# Fitting a nanobody to an acidic face of a CdiI protein

How does a binder cover a surface crowded with carboxylates? Each acid it buries gives up water and needs a polar partner in exchange, while nearby hydrocarbon surfaces call for a close fit. This is the problem posed by our site on a CdiI immunity protein domain-containing protein from Nocardiopsaceae.

Target sequence: MTESLRGVYELQGMFHQDWDLDYESWDEVIEDFARSRSAYASAAVTELANMAEQWSEKRIRKEIRVIVTQKEAAKLPQPRWKNAALTLRERIIAAQRNYGHWSTD

Starting nanobody (VHH): QVQLVESGGGLVQPGGSLRLSCAASGSISNILLMGWYRQAPGEQRESVASMTISGFINYADSVKGRFTISRDNAKNTVALQMNSLKPEDTAVYYCHARWRDGRIREHYWGQGTQVTVSS

Predicted structure:
Amino acid sequence: MTESLRGVYELQGMFHQDWDLDYESWDEVIEDFARSRSAYASAAVTELANMAEQWSEKRIRKEIRVIVTQKEAAKLPQPRWKNAALTLRERIIAAQRNYGHWSTD
Amino acid sequence: QVQLVESGGGLVQPGGSLRLSCAASGSISNILLMGWYRQAPGEQRESVASMTISGFINYADSVKGRFTISRDNAKNTVALQMNSLKPEDTAVYYCHARWRDGRIREHYWGQGTQVTVSS
Repeated sequence: MTESLRGVYELQGMFHQDWDLDYESWDEVIEDFARSRSAYASAAVTELANMAEQWSEKRIRKEIRVIVTQKEAAKLPQPRWKNAALTLRERIIAAQRNYGHWSTD
Repeated sequence: QVQLVESGGGLVQPGGSLRLSCAASGSISNILLMGWYRQAPGEQRESVASMTISGFINYADSVKGRFTISRDNAKNTVALQMNSLKPEDTAVYYCHARWRDGRIREHYWGQGTQVTVSS
């Protein structure tokens, strides 16, 4: 299994210093990521599952703290960074299910 | 494009309720998020509530617990239930949509509907 973080790094790049000039919310960034960068979104889903299963809390925090802030992670149950990775993964999957359709049945 | 049509504004006493509705038409499959902004005279337009196509919701702190955003997926409609209204909620409320198609990114706005909270 490749330990590439190409999906996570693509998402991280969307959250640079000025991201909120172009996006209304964190949730909009995730929706856009899943829709406009779908191969990277699929990679991130796999990478985050592996991180939650195999990595230490410290290592996970290092790689995703730009995406999931310390303040948001502090709201999660312990182990916080494993749960942050899993929560982020679930949000990406939810965004993938609604492939560009506002009206869903 | 996208057309947004609001309804439901009006005059209400403090503590009262109103329900705003917004219907979207046109190229709606590219909408990532719908929501509500408001603007009081002499102030900047501010976000009130938003919902992504996946159903994730964000509220301004000033309205949490009092306002509820919801949607009717079959009719491409979002609604804002506004309870426990206060004079400071007086503003023009605008329906808003974020729309994306590849590199093309747009904001769409409704015409606005006046909400006045006064005794």

All structures here are computed, and every binding verdict is a prediction drawn from them, not a measurement. Numbering runs sequentially along each chain, without an antibody scheme. Each round makes replacements in the current lead, initially the starting nanobody, and is compared with it.

## CDR2 and its CDR1 neighbours

Round 1. Rank I53T against the current lead: which binds more strongly?

Prediction: Neither; they look equivalent. In CDR2, I53 rests against the target's N98 and W102, which the smaller, more polar threonine only grazes. Elsewhere, binder R71 gains contact with target W102, while binder S29 loses a backbone hydrogen bond to target R35. Such exchanges may cancel out. The lead keeps I53.

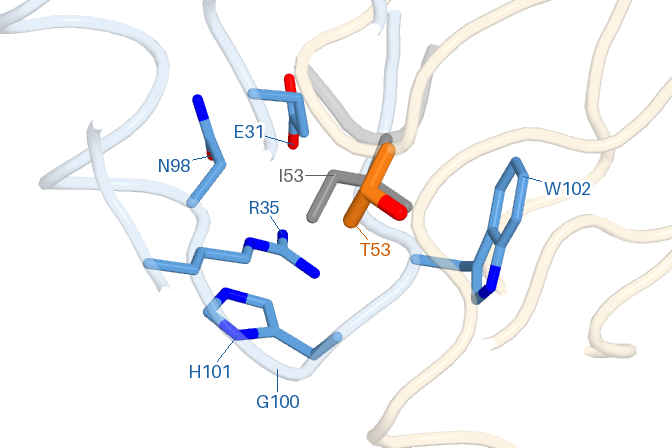
I53T near target E31, R35, N98, H101 and W102, with the old side chain gray, the new one orange and target residues blue. Throughout, dashed lines are the polar contacts of just the one model drawn; the text goes by what most predictions agree on, which may be fewer bonds.

Round 2. Would S54P help or hurt the interaction?

Prediction: Hurt, badly. S54 in CDR2 hydrogen-bonds to the target's E31 and the backbone of its A94. Proline has no donor and constrains the loop, either of which could explain why the variant finds no reliable binding pose. Serine stays.

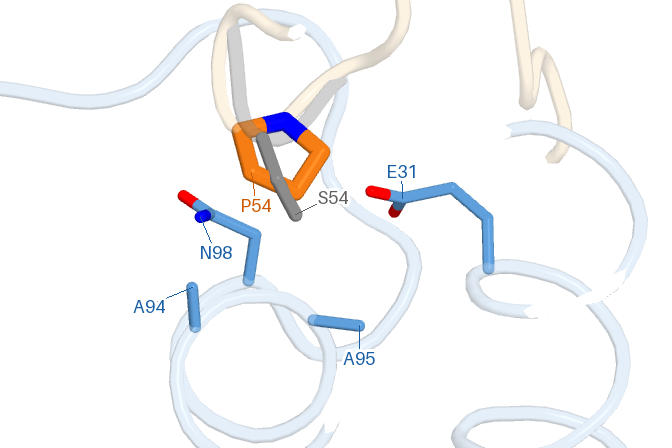
S54P laid onto the earlier design's pose, with target E31, A94, A95 and N98.

Round 3. What does F56V+N58A do to recognition of the target?

Prediction: Recognition suffers greatly. In CDR2, F56 lies against target D27, R91 and A94, and N58 hydrogen-bonds to that same D27. The replacements remove an aromatic face and a polar partner together. No dependable pose emerges, and the blame cannot be divided. Both are dropped.

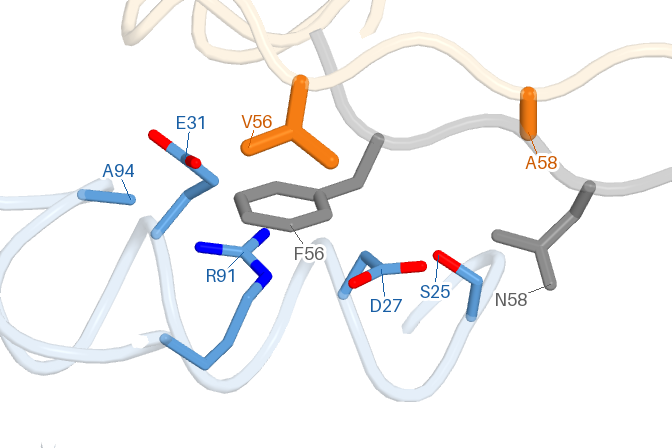
F56V+N58A with target S25, D27, E31, R91 and A94.

Round 4. Which binds more strongly, L33V+T52Y or the current lead?

Prediction: The variant appears stronger. In CDR2, T52 touches target D27 and E31 and hydrogen-bonds to the latter. Tyrosine trades that bond for bonds to target S25 and the E28 backbone, while lying across D27, E28 and E31. In CDR1, V33 gives up leucine's contact with target E24. The tyrosine's wider reach plausibly supplies the gain, though this pair cannot prove it. Both replacements enter the lead.

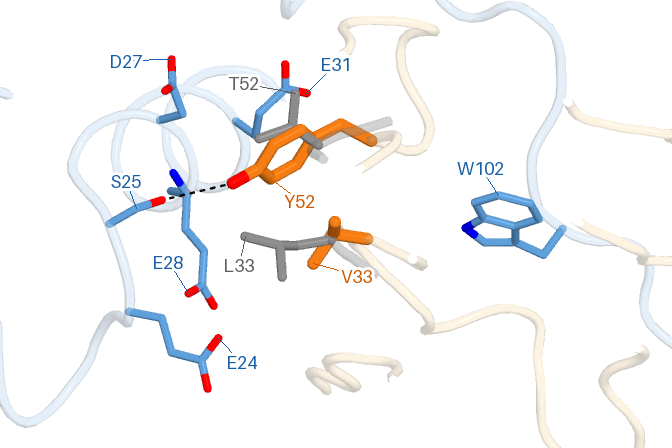
L33V+T52Y with target E24, S25, D27, E28, E31 and W102.

Round 5. Does S54A help or hurt?

Prediction: It hurts severely. The lead's S54 hydrogen-bonds to target E31 and sits against target A95. Alanine removes only the hydroxyl, without proline's backbone constraint, yet no convincing pose remains. This points to the hydrogen bond itself as important. S54 is retained.

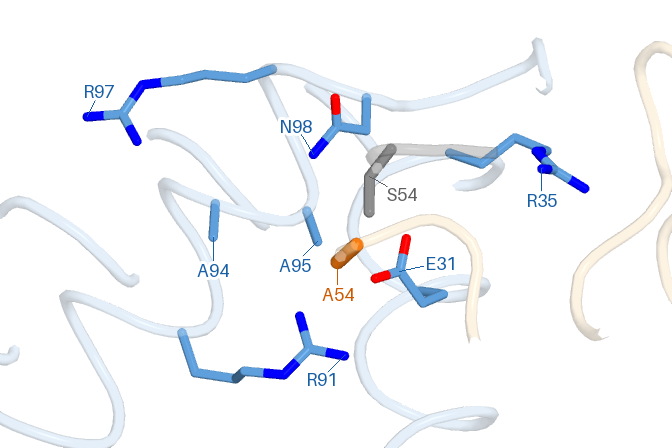
S54A with target E31, R35, R91, A94, A95, R97 and N98.

Round 6. How does Y52W affect recognition?

Prediction: Recognition is much poorer. Tryptophan still covers target D27, E28 and E31, but tyrosine's hydrogen bonds to S25 and the E28 backbone disappear. Binder F56 also loses contact with target D27. Aromatic bulk seems insufficient without a well-placed hydroxyl, and Y52 stays.

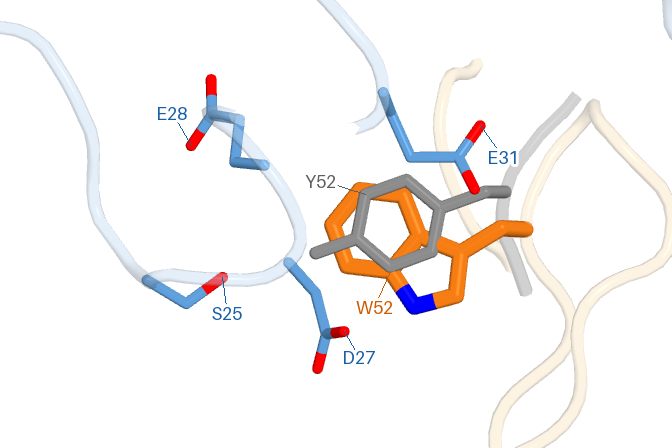
Y52W with target S25, D27, E28 and E31.

Round 7. Rank Y52R against the current lead.

Prediction: The lead binds far more strongly. A positive charge looks attractive beside target D27, E28 and E31, but the variant yields no trustworthy pose. A flexible arginine probably cannot reproduce the flat ring and its bond to target S25. The lead is unchanged.

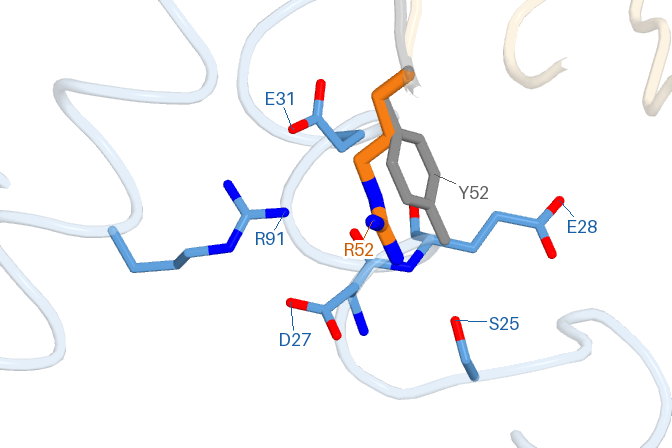
Y52R laid onto the earlier design's pose, with target S25, D27, E28, E31 and R91.

Round 8. Would I31W+Y52H help or hurt?

Prediction: Hurt, by a wide margin. In CDR1, I31 touches target W102 and hydrogen-bonds to it through the backbone. Tryptophan might crowd that spot, while histidine at 52 might fall short of target S25. With no reliable pose, neither explanation can be singled out. Neither replacement is kept.

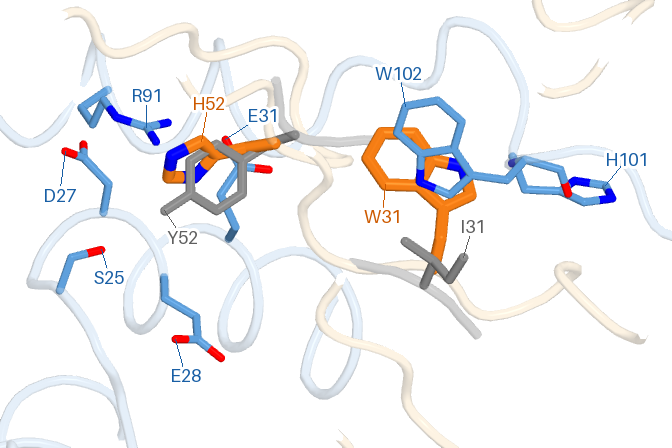
I31W+Y52H laid onto the earlier design's pose, with target S25, D27, E28, E31, R91, H101 and W102.

Round 9. What is the effect of G55Y+F56V on recognition?

Prediction: Recognition falls sharply. In CDR2, G55 only brushes target Y99, whereas tyrosine leans on target N98. V56 keeps contact with target R91 and adds A94, but loses D27. These modest shifts hardly explain so large a drop. Losing glycine's backbone freedom, the ring at 56, or both may be responsible. The pair is set aside.

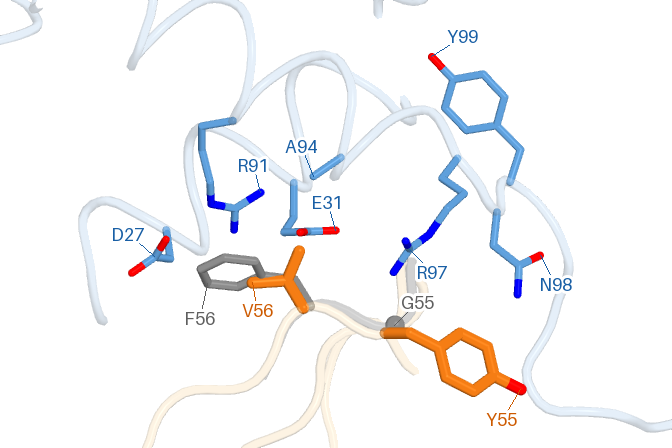
G55Y+F56V with target D27, E31, R91, A94, R97, N98 and Y99.

## The acidic patch and its rim

Round 10. Which binds more strongly, L32I+R98T or the current lead?

Prediction: The lead does. In CDR3, binder R98 forms a salt bridge with target E28, hydrogen-bonds to the D22 backbone and touches E24. Short, neutral threonine merely skims E28. In CDR1, isoleucine loses leucine's close fit against target E28, E31 and D32. Either loss could matter, and a new salt bridge from binder R105 to target E24 apparently does not compensate. L32 and R98 remain in the lead.

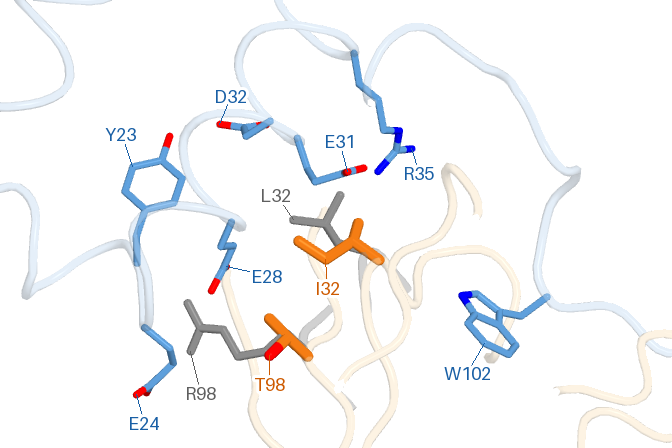
L32I+R98T with target Y23, E24, E28, E31, D32, R35 and W102.

Round 11. Would F56W help or hurt?

Prediction: Help. The lead's F56 touches target D27 and R91. Tryptophan keeps the R91 contact, extends to A94 and hydrogen-bonds to D27. Indole likely suits this mixed surface because it offers both a broad face and an NH donor for the acid. This replacement earns the credit alone and joins the lead.

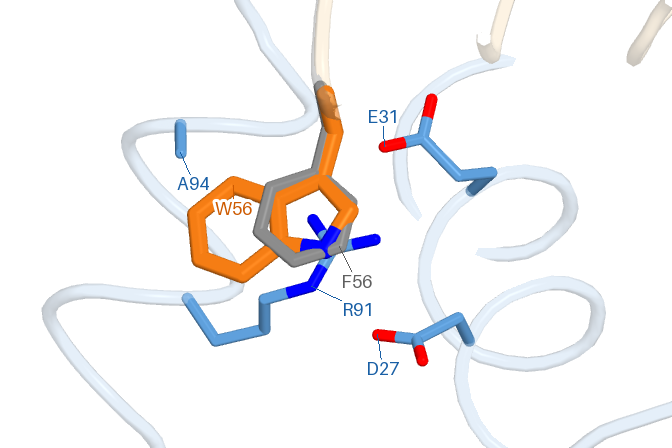
F56W with target D27, E31, R91 and A94.

Round 12. How does R105S+H107R change recognition?

Prediction: Recognition improves. In CDR3, S105 exchanges arginine's salt bridge with target D22 for a hydrogen bond. H107 hydrogen-bonds to target E24; arginine makes this a salt bridge and also reaches the backbone of target L21 and D22. Binder H96 gains a hydrogen bond to E24 too. The loop's positive charge seems better placed, although the replacements' separate contributions are unknown. Both are carried forward.

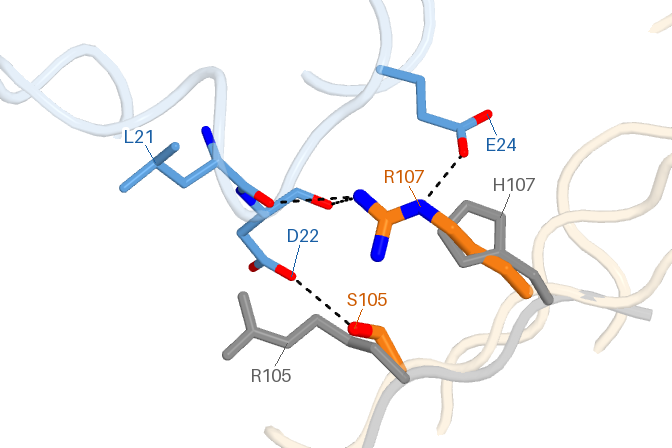
R105S+H107R with target L21, D22 and E24.

## CDR2 and CDR3 around the acidic helix

Round 13. Rank S54R against the current lead.

Prediction: The lead is far stronger. Arginine could in principle pair with target E31, serine's partner, but no credible pose results. Since binder S54 sits directly against target A95, a long side chain may have no room. Together with proline and alanine, this suggests a need for a small hydrogen-bond donor. Serine stays.

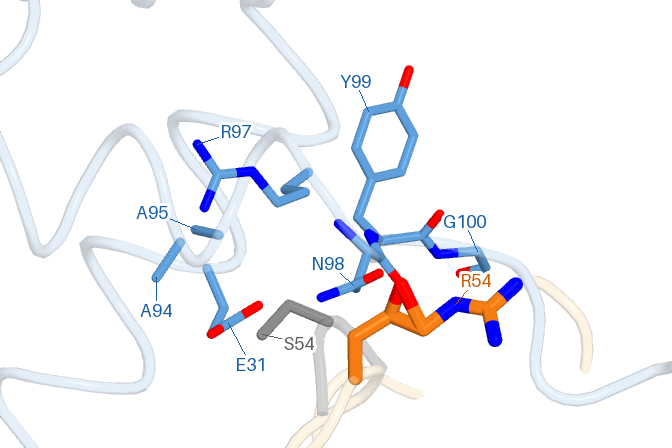
S54R with target E31, A94, A95, R97, N98, Y99 and G100.

Round 14. Does Y52A+R107K help or hurt?

Prediction: It hurts greatly. A52 touches only target E31, giving up the S25 hydrogen bond and the contacts with D27 and E28. K107 preserves the salt bridge to target E24 but loses the backbone bonds to L21 and D22, probably because lysine lacks arginine's broad, branched donor group. Both losses may contribute, and the lead stands.

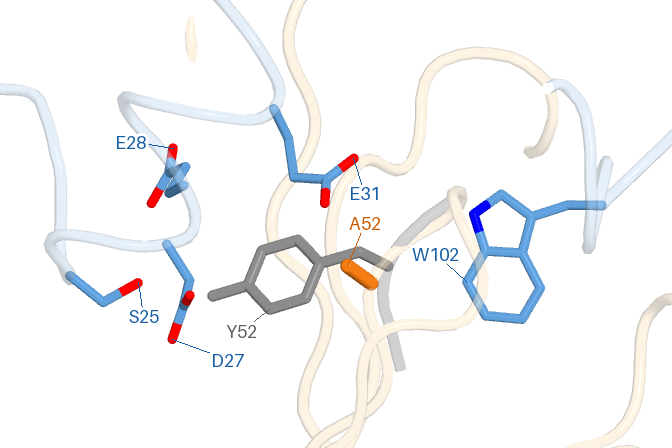
Y52A with target S25, D27, E28, E31 and W102.

Round 15. What does R100W+S105R do to recognition?

Prediction: Recognition suffers. In CDR3, binder R100 forms salt bridges with target D22, E28 and D32 and hydrogen-bonds to Y23. Tryptophan makes only glancing contact with D32 and S36. R105 drops serine's bond to D22 and takes up Y23 and D32, apparently an incomplete substitute for an arginine placed amid the acids. The pair is not adopted.

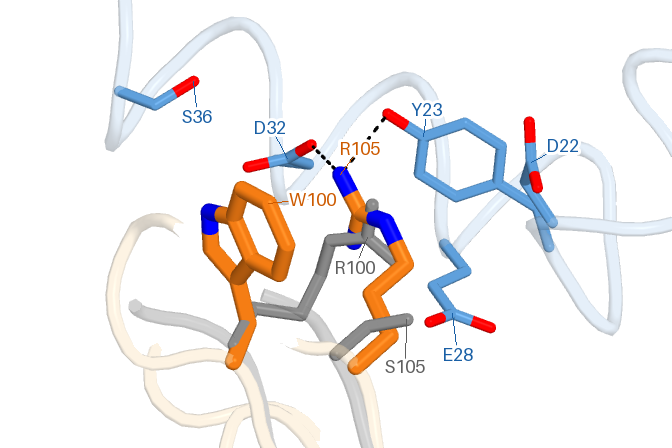
R100W+S105R with target D22, Y23, E28, D32 and S36.

Round 16. Which binds more strongly, Y52K+I53T or the current lead?

Prediction: The lead, by far. Lysine removes the ring over target D27, E28 and E31 and the hydroxyl bonded to S25. Threonine shrinks a side chain that rests on target R35, H101 and W102. The variant has no reliable pose. I53T alone was about neutral in the starting design, so suspicion falls on Y52K, though the surroundings have since changed. Neither is kept.

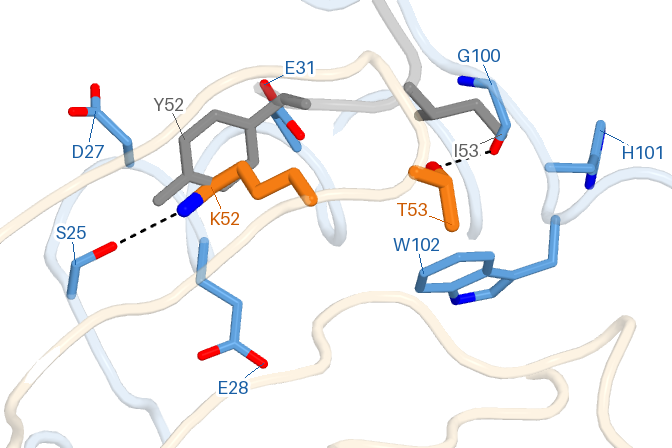
Y52K+I53T with target S25, D27, E28, E31, G100, H101 and W102.

## The whole interface

The best design carries L33V+T52Y+F56W+R105S+H107R. It is predicted to bind far more strongly than the starting nanobody, with a confidently modelled interface.

Final sequence: QVQLVESGGGLVQPGGSLRLSCAASGSISNILVMGWYRQAPGEQRESVASMYISGWINYADSVKGRFTISRDNAKNTVALQMNSLKPEDTAVYYCHARWRDGRISERYWGQGTQVTVSS

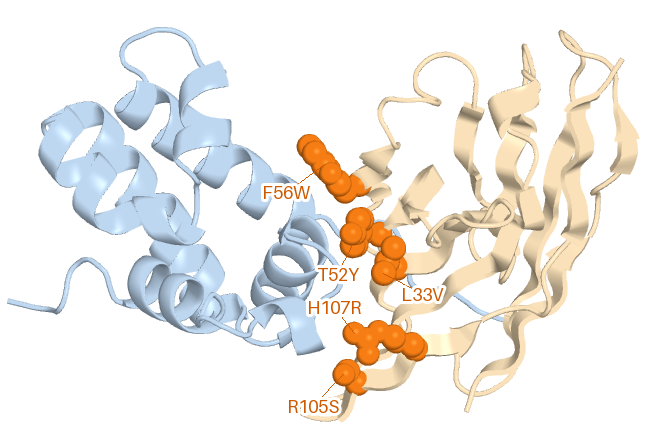
The final complex, with the target pale blue, the binder pale orange and side chains that differ from the start as orange spheres.

In CDR2, the predictions favor hydrogen-bond donors of the right shape: tyrosine at 52 spanning the target's acidic helix to S25, a small serine at 54 for target E31, and tryptophan at 56 for target D27, R91 and A94.

In CDR3, they favor arginines at 98, 100 and 107, which together engage target D22, E24, E28 and D32 and the nearby backbone, with serine at 105. This evidence comes from paired replacements, so it supports the arrangement more firmly than any one member. Binder I28, I31, M34, I53 and R71 surround target W102 in the model, and position 53 appears to tolerate threonine.

The predictions argue against removing the hydroxyl at 52 or 54, and against putting arginine at either position merely because acids are near. They also disfavor valine at 56, though it was only tried in pairs. This target appears to want positive charge in CDR3 and precisely placed neutral donors in CDR2.